A binder for this site on UPF0146 protein Metfor_2306, from Methanomicrobiales, faces a mixed chemical problem. Nonpolar side chains, which favor burial, lie among charged and polar groups that need new partners when water is displaced. Every structure and outcome here is predicted, and none rests on measured binding.

Target: MGSYKHVEKCVGDYIAAHYTSPVEVGVGNNPGAAGIIHAAGVPVRCTDIRERIVPEGVVFHIDDVFEPDLSFYRDADVVYAIRPAIEMLPPLIALAENLGCDLLVYHLGFETYGSGGEKIDCGVLLHRYVRCSESVKER

Starting binder: QNLSNMSIEEIKERIVELKAGAKDYLDFAEAVEPFIEEVAAKTNYTVLQLHEALEGFYKKLRQ

Predicted structure:
Amino acid sequence: MGSYKHVEKCVGDYIAAHYTSPVEVGVGNNPGAAGIIHAAGVPVRCTDIRERIVPEGVVFHIDDVFEPDLSFYRDADVVYAIRPAIEMLPPLIALAENLGCDLLVYHLGFETYGSGGEKIDCGVLLHRYVRCSESVKER
Amino acid sequence: QNLSNMSIEEIKERIVELKAGAKDYLDFAEAVEPFIEEVAAKTNYTVLQLHEALEGFYKKLRQ
């Protein structure tokens, strides 16, 4: 539980500081980062393939990243995932590219996908696999 | 654990111990996560330095 809180705090703080419309994919039973983003005053949305409980005020939608409903992600400036299964990386990349937004991932253990993208030390290691060329310099 | 500086080799030895106690890869990975967090908190290593120093070693243990 300690590392659980630390990762979610670091990721949530980073996202709240750098983005205005984040969407978490695969929230599972762990809405901790989304809760931190929401508490910071940043509107955050969550998705999962199953019904999940999220904090009051956080928007949740059932969605399958392998066949996403793009309308749910309207105006997102980042999609993020915490400890996703590695096979979710190709569809996550495709989603972020289709939306024209950043993709940030915190991996379980020392896993990486491909070259690992751009690495961000925010107290834990985040991987940026998609960079929106028009706004990345300001974030 | 002392608050003294752990060497990379001491960190590797502890990761080997975590693998020996783990049932499978997920159990092992879940045990390593809080350990690396603790090391980063108690030493002068950054998370990035630890990742770079340990990635190859960790991948060998995963097999």

The binder meets the target with helices 2 and 3. Each design mutates the current lead, initially this starting binder, and is compared with it.

What does H51→W do in helix 3?

Result: The design is predicted to bind more tightly and becomes the current lead. Histidine rests against target F110 and L125. Tryptophan keeps both contacts and also reaches target T112 and K119, so its larger ring probably helps by covering more surface.

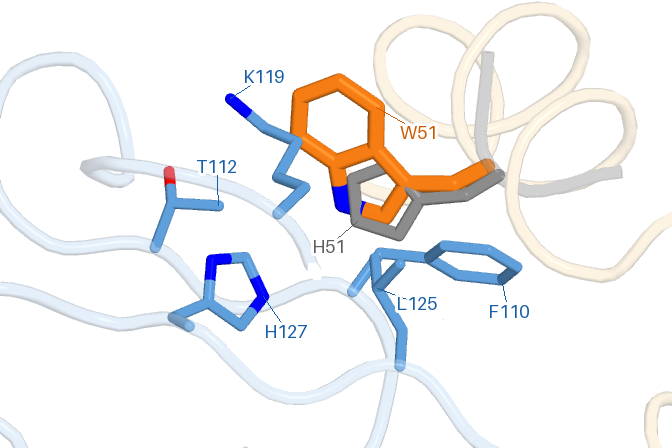
H51→W beside target F110, T112, K119, L125 and H127, with the old side chain gray, the new one orange and target residues blue. These views use one predicted model apiece and draw its polar contacts as dashes; the text goes by what most predictions agree on, which may be fewer bonds.

How does A29→F + E33→Y + Y58→V + K59→A fare?

Result: A large predicted loss leaves the lead unchanged. In the lead, binder E33 forms a salt bridge with target R83 and hydrogen bonds with target S3 and Y106. Binder A29, Y58 and K59 meet target L108, F110 and T112, respectively. The variant cannot be placed reliably, so losing the charge pair is only one possible cause.

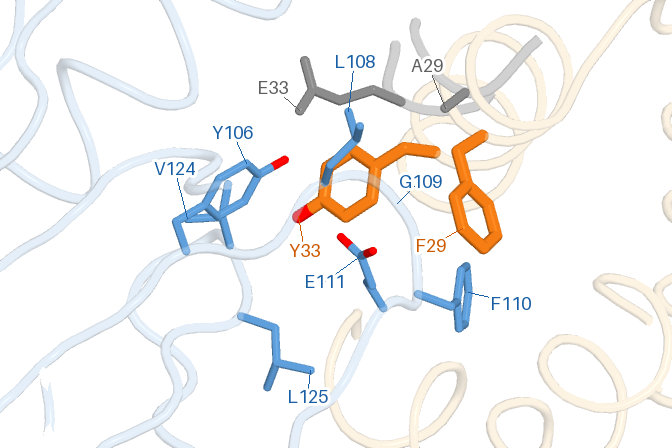
E33→Y and A29→F near target Y106, L108 and F110.

What happens with L50→H in helix 3?

Result: This is a far poorer predicted binder and is dropped. Binder L50 only grazes target F110, yet the variant has no dependable bound arrangement. The contacts do not explain this; perhaps leucine supports the binder's own helix packing.

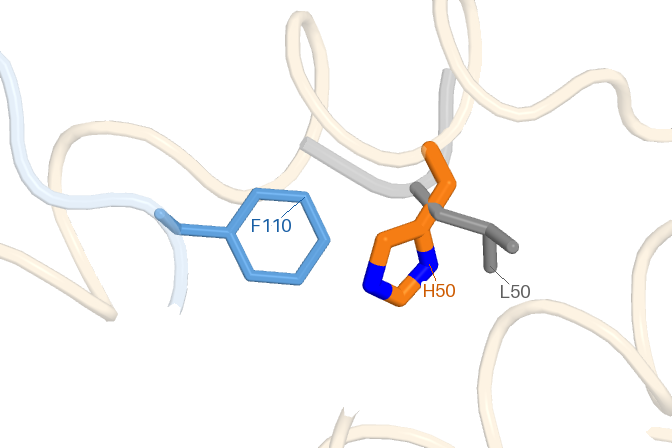
L50→H beside target F110.

What follows from L26→I + I36→W + E37→M + K59→W?

Result: The design is predicted to bind more weakly, so the lead stays. Binder W36 adds target L125 to its F110 contact, and position 37 shifts from target S3 and H6 to Y106 and V124. However, binder positions 59 and 51 both lose target T112, and position 26 leaves target L108. The new nonpolar contacts apparently fail to compensate.

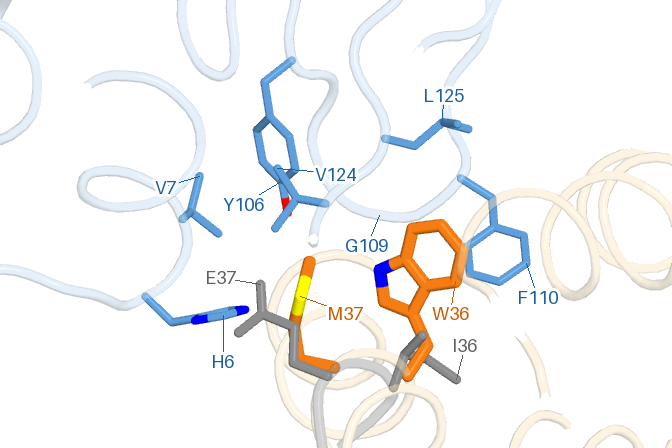
E37→M and I36→W among target H6, Y106, F110, V124 and L125.

How does E37→L + V47→P compare?

Result: It brings a predicted gain, and both mutations carry forward. Binder position 37 trades target S3 and H6 for V7, a nonpolar match for leucine. P47, early in helix 3 where proline is more easily accommodated, retains target D121 and V124 and adds L125. Either mutation, or both, could be responsible.

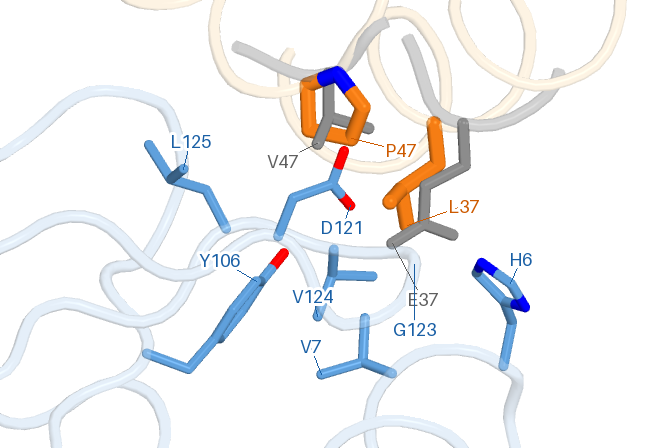
V47→P and E37→L with target H6, V7, D121, V124 and L125.

What is the effect of E55→H in helix 3?

Result: This better predicted binder becomes the lead. Both side chains only brush target F110 and T112, but the hydrogen bond to T112 passes from binder K59 to W51. The benefit may therefore be indirect, through the seating of the tryptophan.

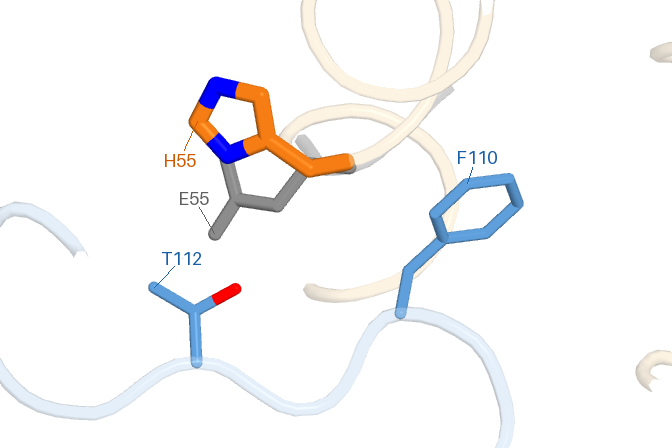
E55→H near target F110 and T112.

What does L48→V + L54→Y do?

Result: Predicted binding is much weaker, and neither mutation is kept. In the lead's helix 3, L48 lies against target K119 and L125, and L54 against target F110. Valine shortens one side chain while tyrosine enlarges the other, plausibly spoiling the fit, though the variant's placement is too uncertain to tell.

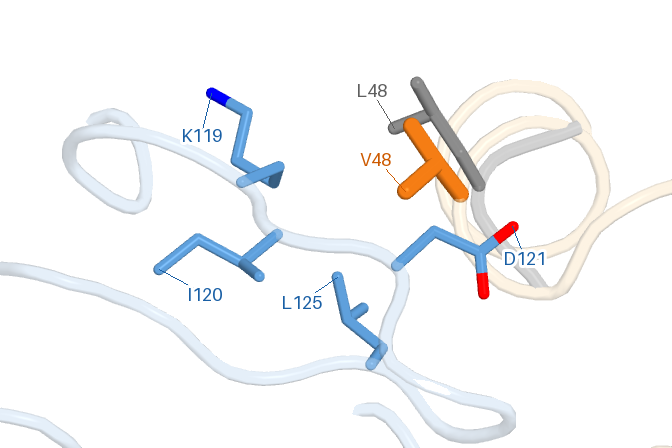
L48→V beside target K119, I120, D121 and L125.

What comes of S7→T + P47→V + W51→H + H55→E?

Result: It is a predicted loss, so the lead stands. Three mutations restore starting residues, while binder loop position 7 makes no lasting contact. Histidine at 51 gives up target H127 and the hydrogen bond to target T112, and valine at 47 loses target L125. This agrees with the earlier gains without separating their contributions.

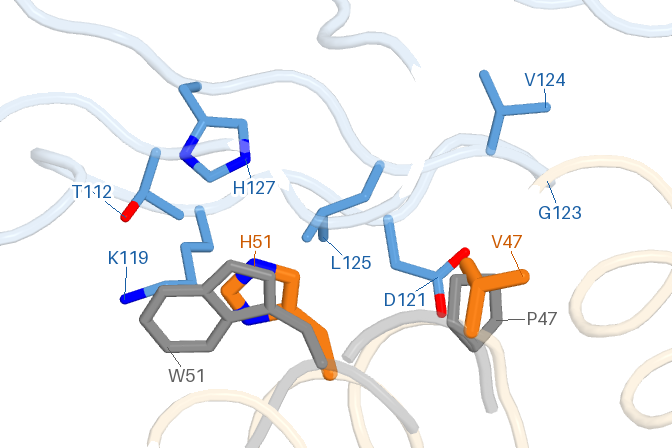
W51→H and P47→V among target T112, K119, D121, V124, L125 and H127.

How does A22→S fare?

Result: Predicted binding is essentially unchanged, and the lead keeps alanine. Neither side chain engages the target from this binder loop, which probably explains why the added hydroxyl matters little.

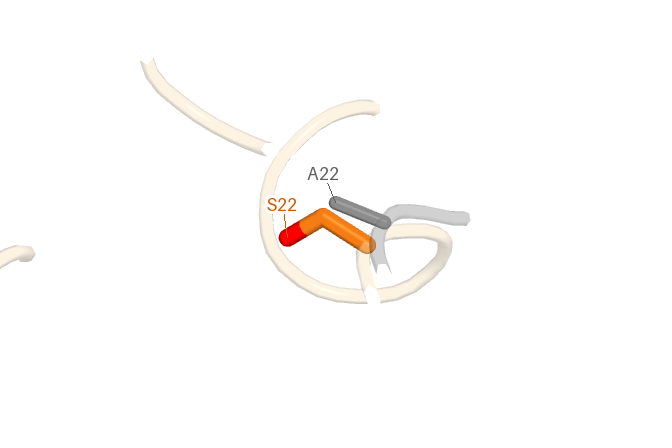
A22→S, with no target residue close enough to draw.

What happens with E33→D + L37→H + P47→S + L50→P?

Result: The design is predicted to bind far more weakly and is set aside. No trustworthy complex emerges. Aspartate keeps the charge of binder E33 but may not reach target R83 and Y106. Polar residues also replace those facing target V7 and V124, and proline at 50 may distort helix 3.

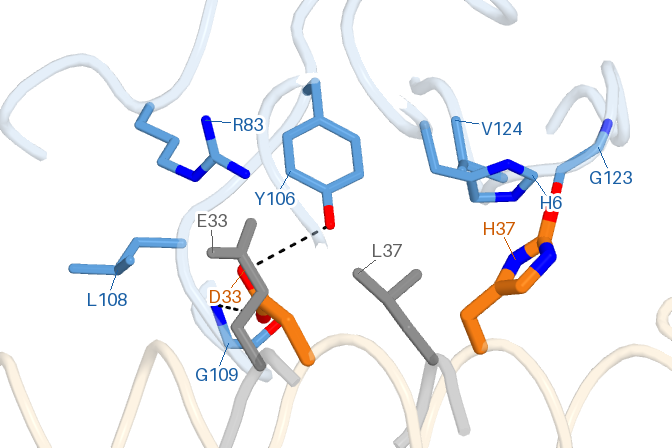
E33→D and L37→H near target H6, R83, Y106 and L108.

How does E10→D + K59→E compare?

Result: The prediction is about level, and the lead is retained. Neither binder position holds a persistent target contact before or after. K59 no longer bonds to target T112 in this lead, which may be why reversing its charge is tolerated.

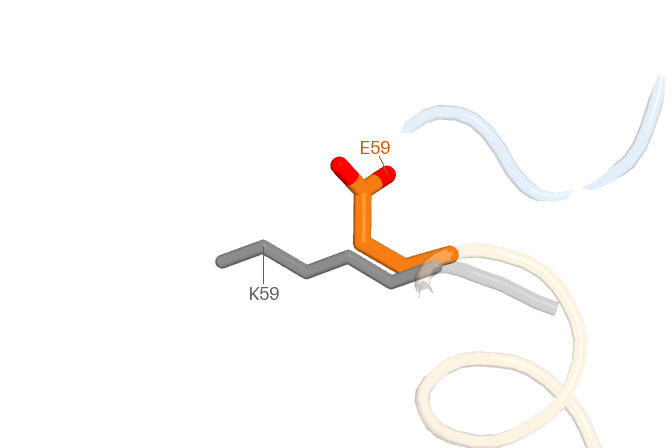
K59→E, with no target residue near enough to show.

What follows from E33→L + L37→Y + L50→F + Y58→E?

Result: The predicted loss is large, and the design is discarded. Leucine at 33 cannot form the salt bridge to target R83, and glutamate at 58 removes a ring that lies against target F110. With no reliable model of this complex, these costs cannot be separated from the added bulk at 37 and 50.

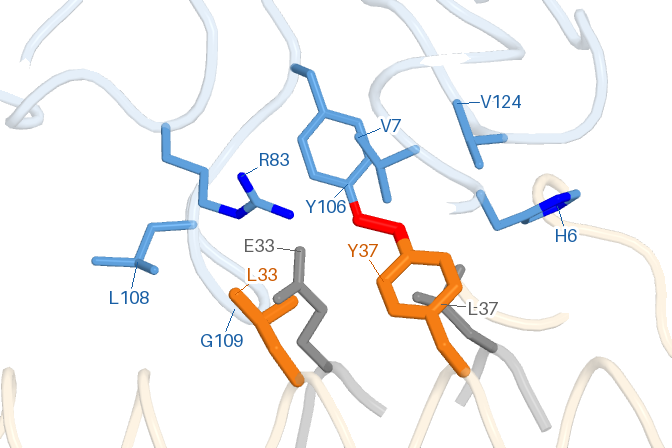
E33→L and L37→Y near target V7, R83, Y106 and L108.

What is the effect of E33→R + L54→P + Y58→E + R62→A?

Result: It makes a much poorer predicted binder, and the lead holds. Its bound position is unresolved, but arginine at 33 would face the like charge of target R83. Proline at 54 could disrupt helix 3, and the binder loses the L54 and Y58 side chains that cover target F110.

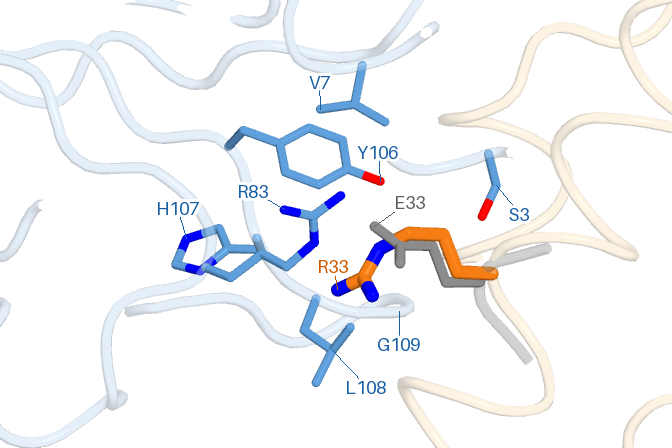
E33→R, with the variant laid onto the lead's pose, near target R83, Y106 and L108.

What does L37→F + L50→H + H55→S + Y58→T do?

Result: Predicted binding falls sharply, and nothing carries forward. The mutations alter residues facing target V7, F110 and T112, and no credible bound arrangement remains. L50→H causes a large predicted loss alone, so this design says little about the other three.

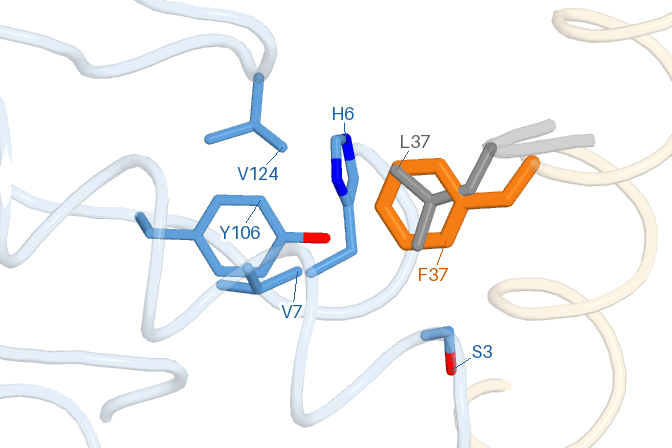
L37→F among target S3, H6, V7, Y106 and V124.

What comes of A29→M + Y58→R?

Result: The pair is predicted to bind more weakly and is not adopted. Binder M29 extends beyond target L108 to F110 and E111, while R58 hydrogen-bonds to target T112 and the F110 backbone. Meanwhile, binder I36 and W51 lose target F110, and Y25 loses its hydrogen bond to target E111. The longer side chains may gain contacts at their neighbors' expense.

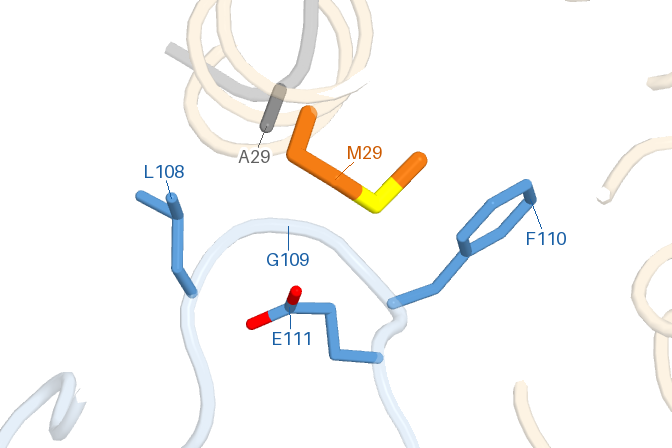
A29→M beside target L108, G109, F110 and E111.

How does L3→I + I11→M + I15→L + I36→S fare?

Result: The design is predicted to bind more tightly and takes the lead. Binder positions 3 and 11 make no lasting target contact, L15 in helix 1 now skims target F110, and S36 still meets that ring. Binder Y58 gains packing and a hydrogen bond with target E111, while W51 leaves target F110. A subtle repacking is plausible, but no single mutation can be credited.

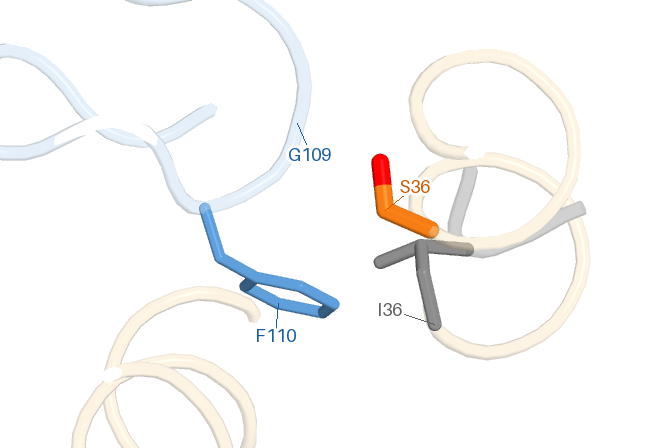
I36→S beside target G109 and F110.

This design is the best overall and a far better predicted binder than the start. It carries L3→I + I11→M + I15→L + I36→S + E37→L + V47→P + H51→W + E55→H.

Final binder: QNISNMSIEEMKERLVELKAGAKDYLDFAEAVEPFSLEVAAKTNYTPLQLWEALHGFYKKLRQ

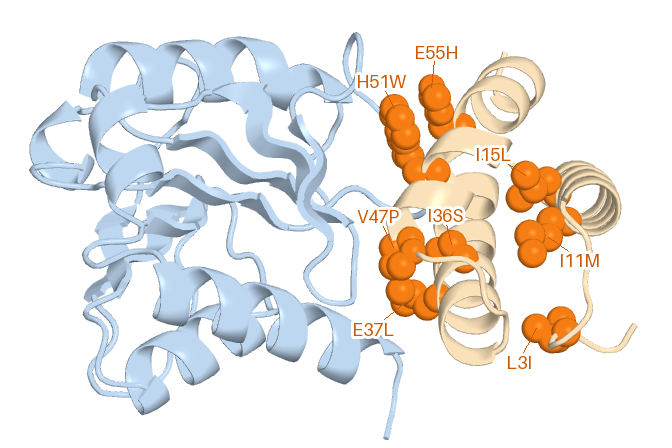
The final complex, with the target pale blue, the binder pale orange and side chains that differ from the start as orange spheres.

The predictions favor a largely nonpolar binder face with well-placed polar partners. On helix 2, small A29 meets target L108, L37 meets target S3 and V7, and E33 pairs with target R83 and Y106. Every design replacing that glutamate suffers a large predicted loss, though always alongside other mutations. Binder V32, S36, L54 and Y58 surround target F110, while binder Y58 and R62 offer target E111 a hydrogen bond and a salt bridge.

On helix 3, P47 and L48 supply nonpolar packing around target L125. Single mutations give the clearest support to histidine at 55 and to tryptophan at 51, which spans target K119, L125 and H127 and hydrogen-bonds to T112. The predictions disfavor histidine in place of binder L50. Less certainly, because the mutations come in groups, they argue against proline at 50 or 54, bulk at 29, resizing L48 and L54 together, and removing the aromatic ring at 58.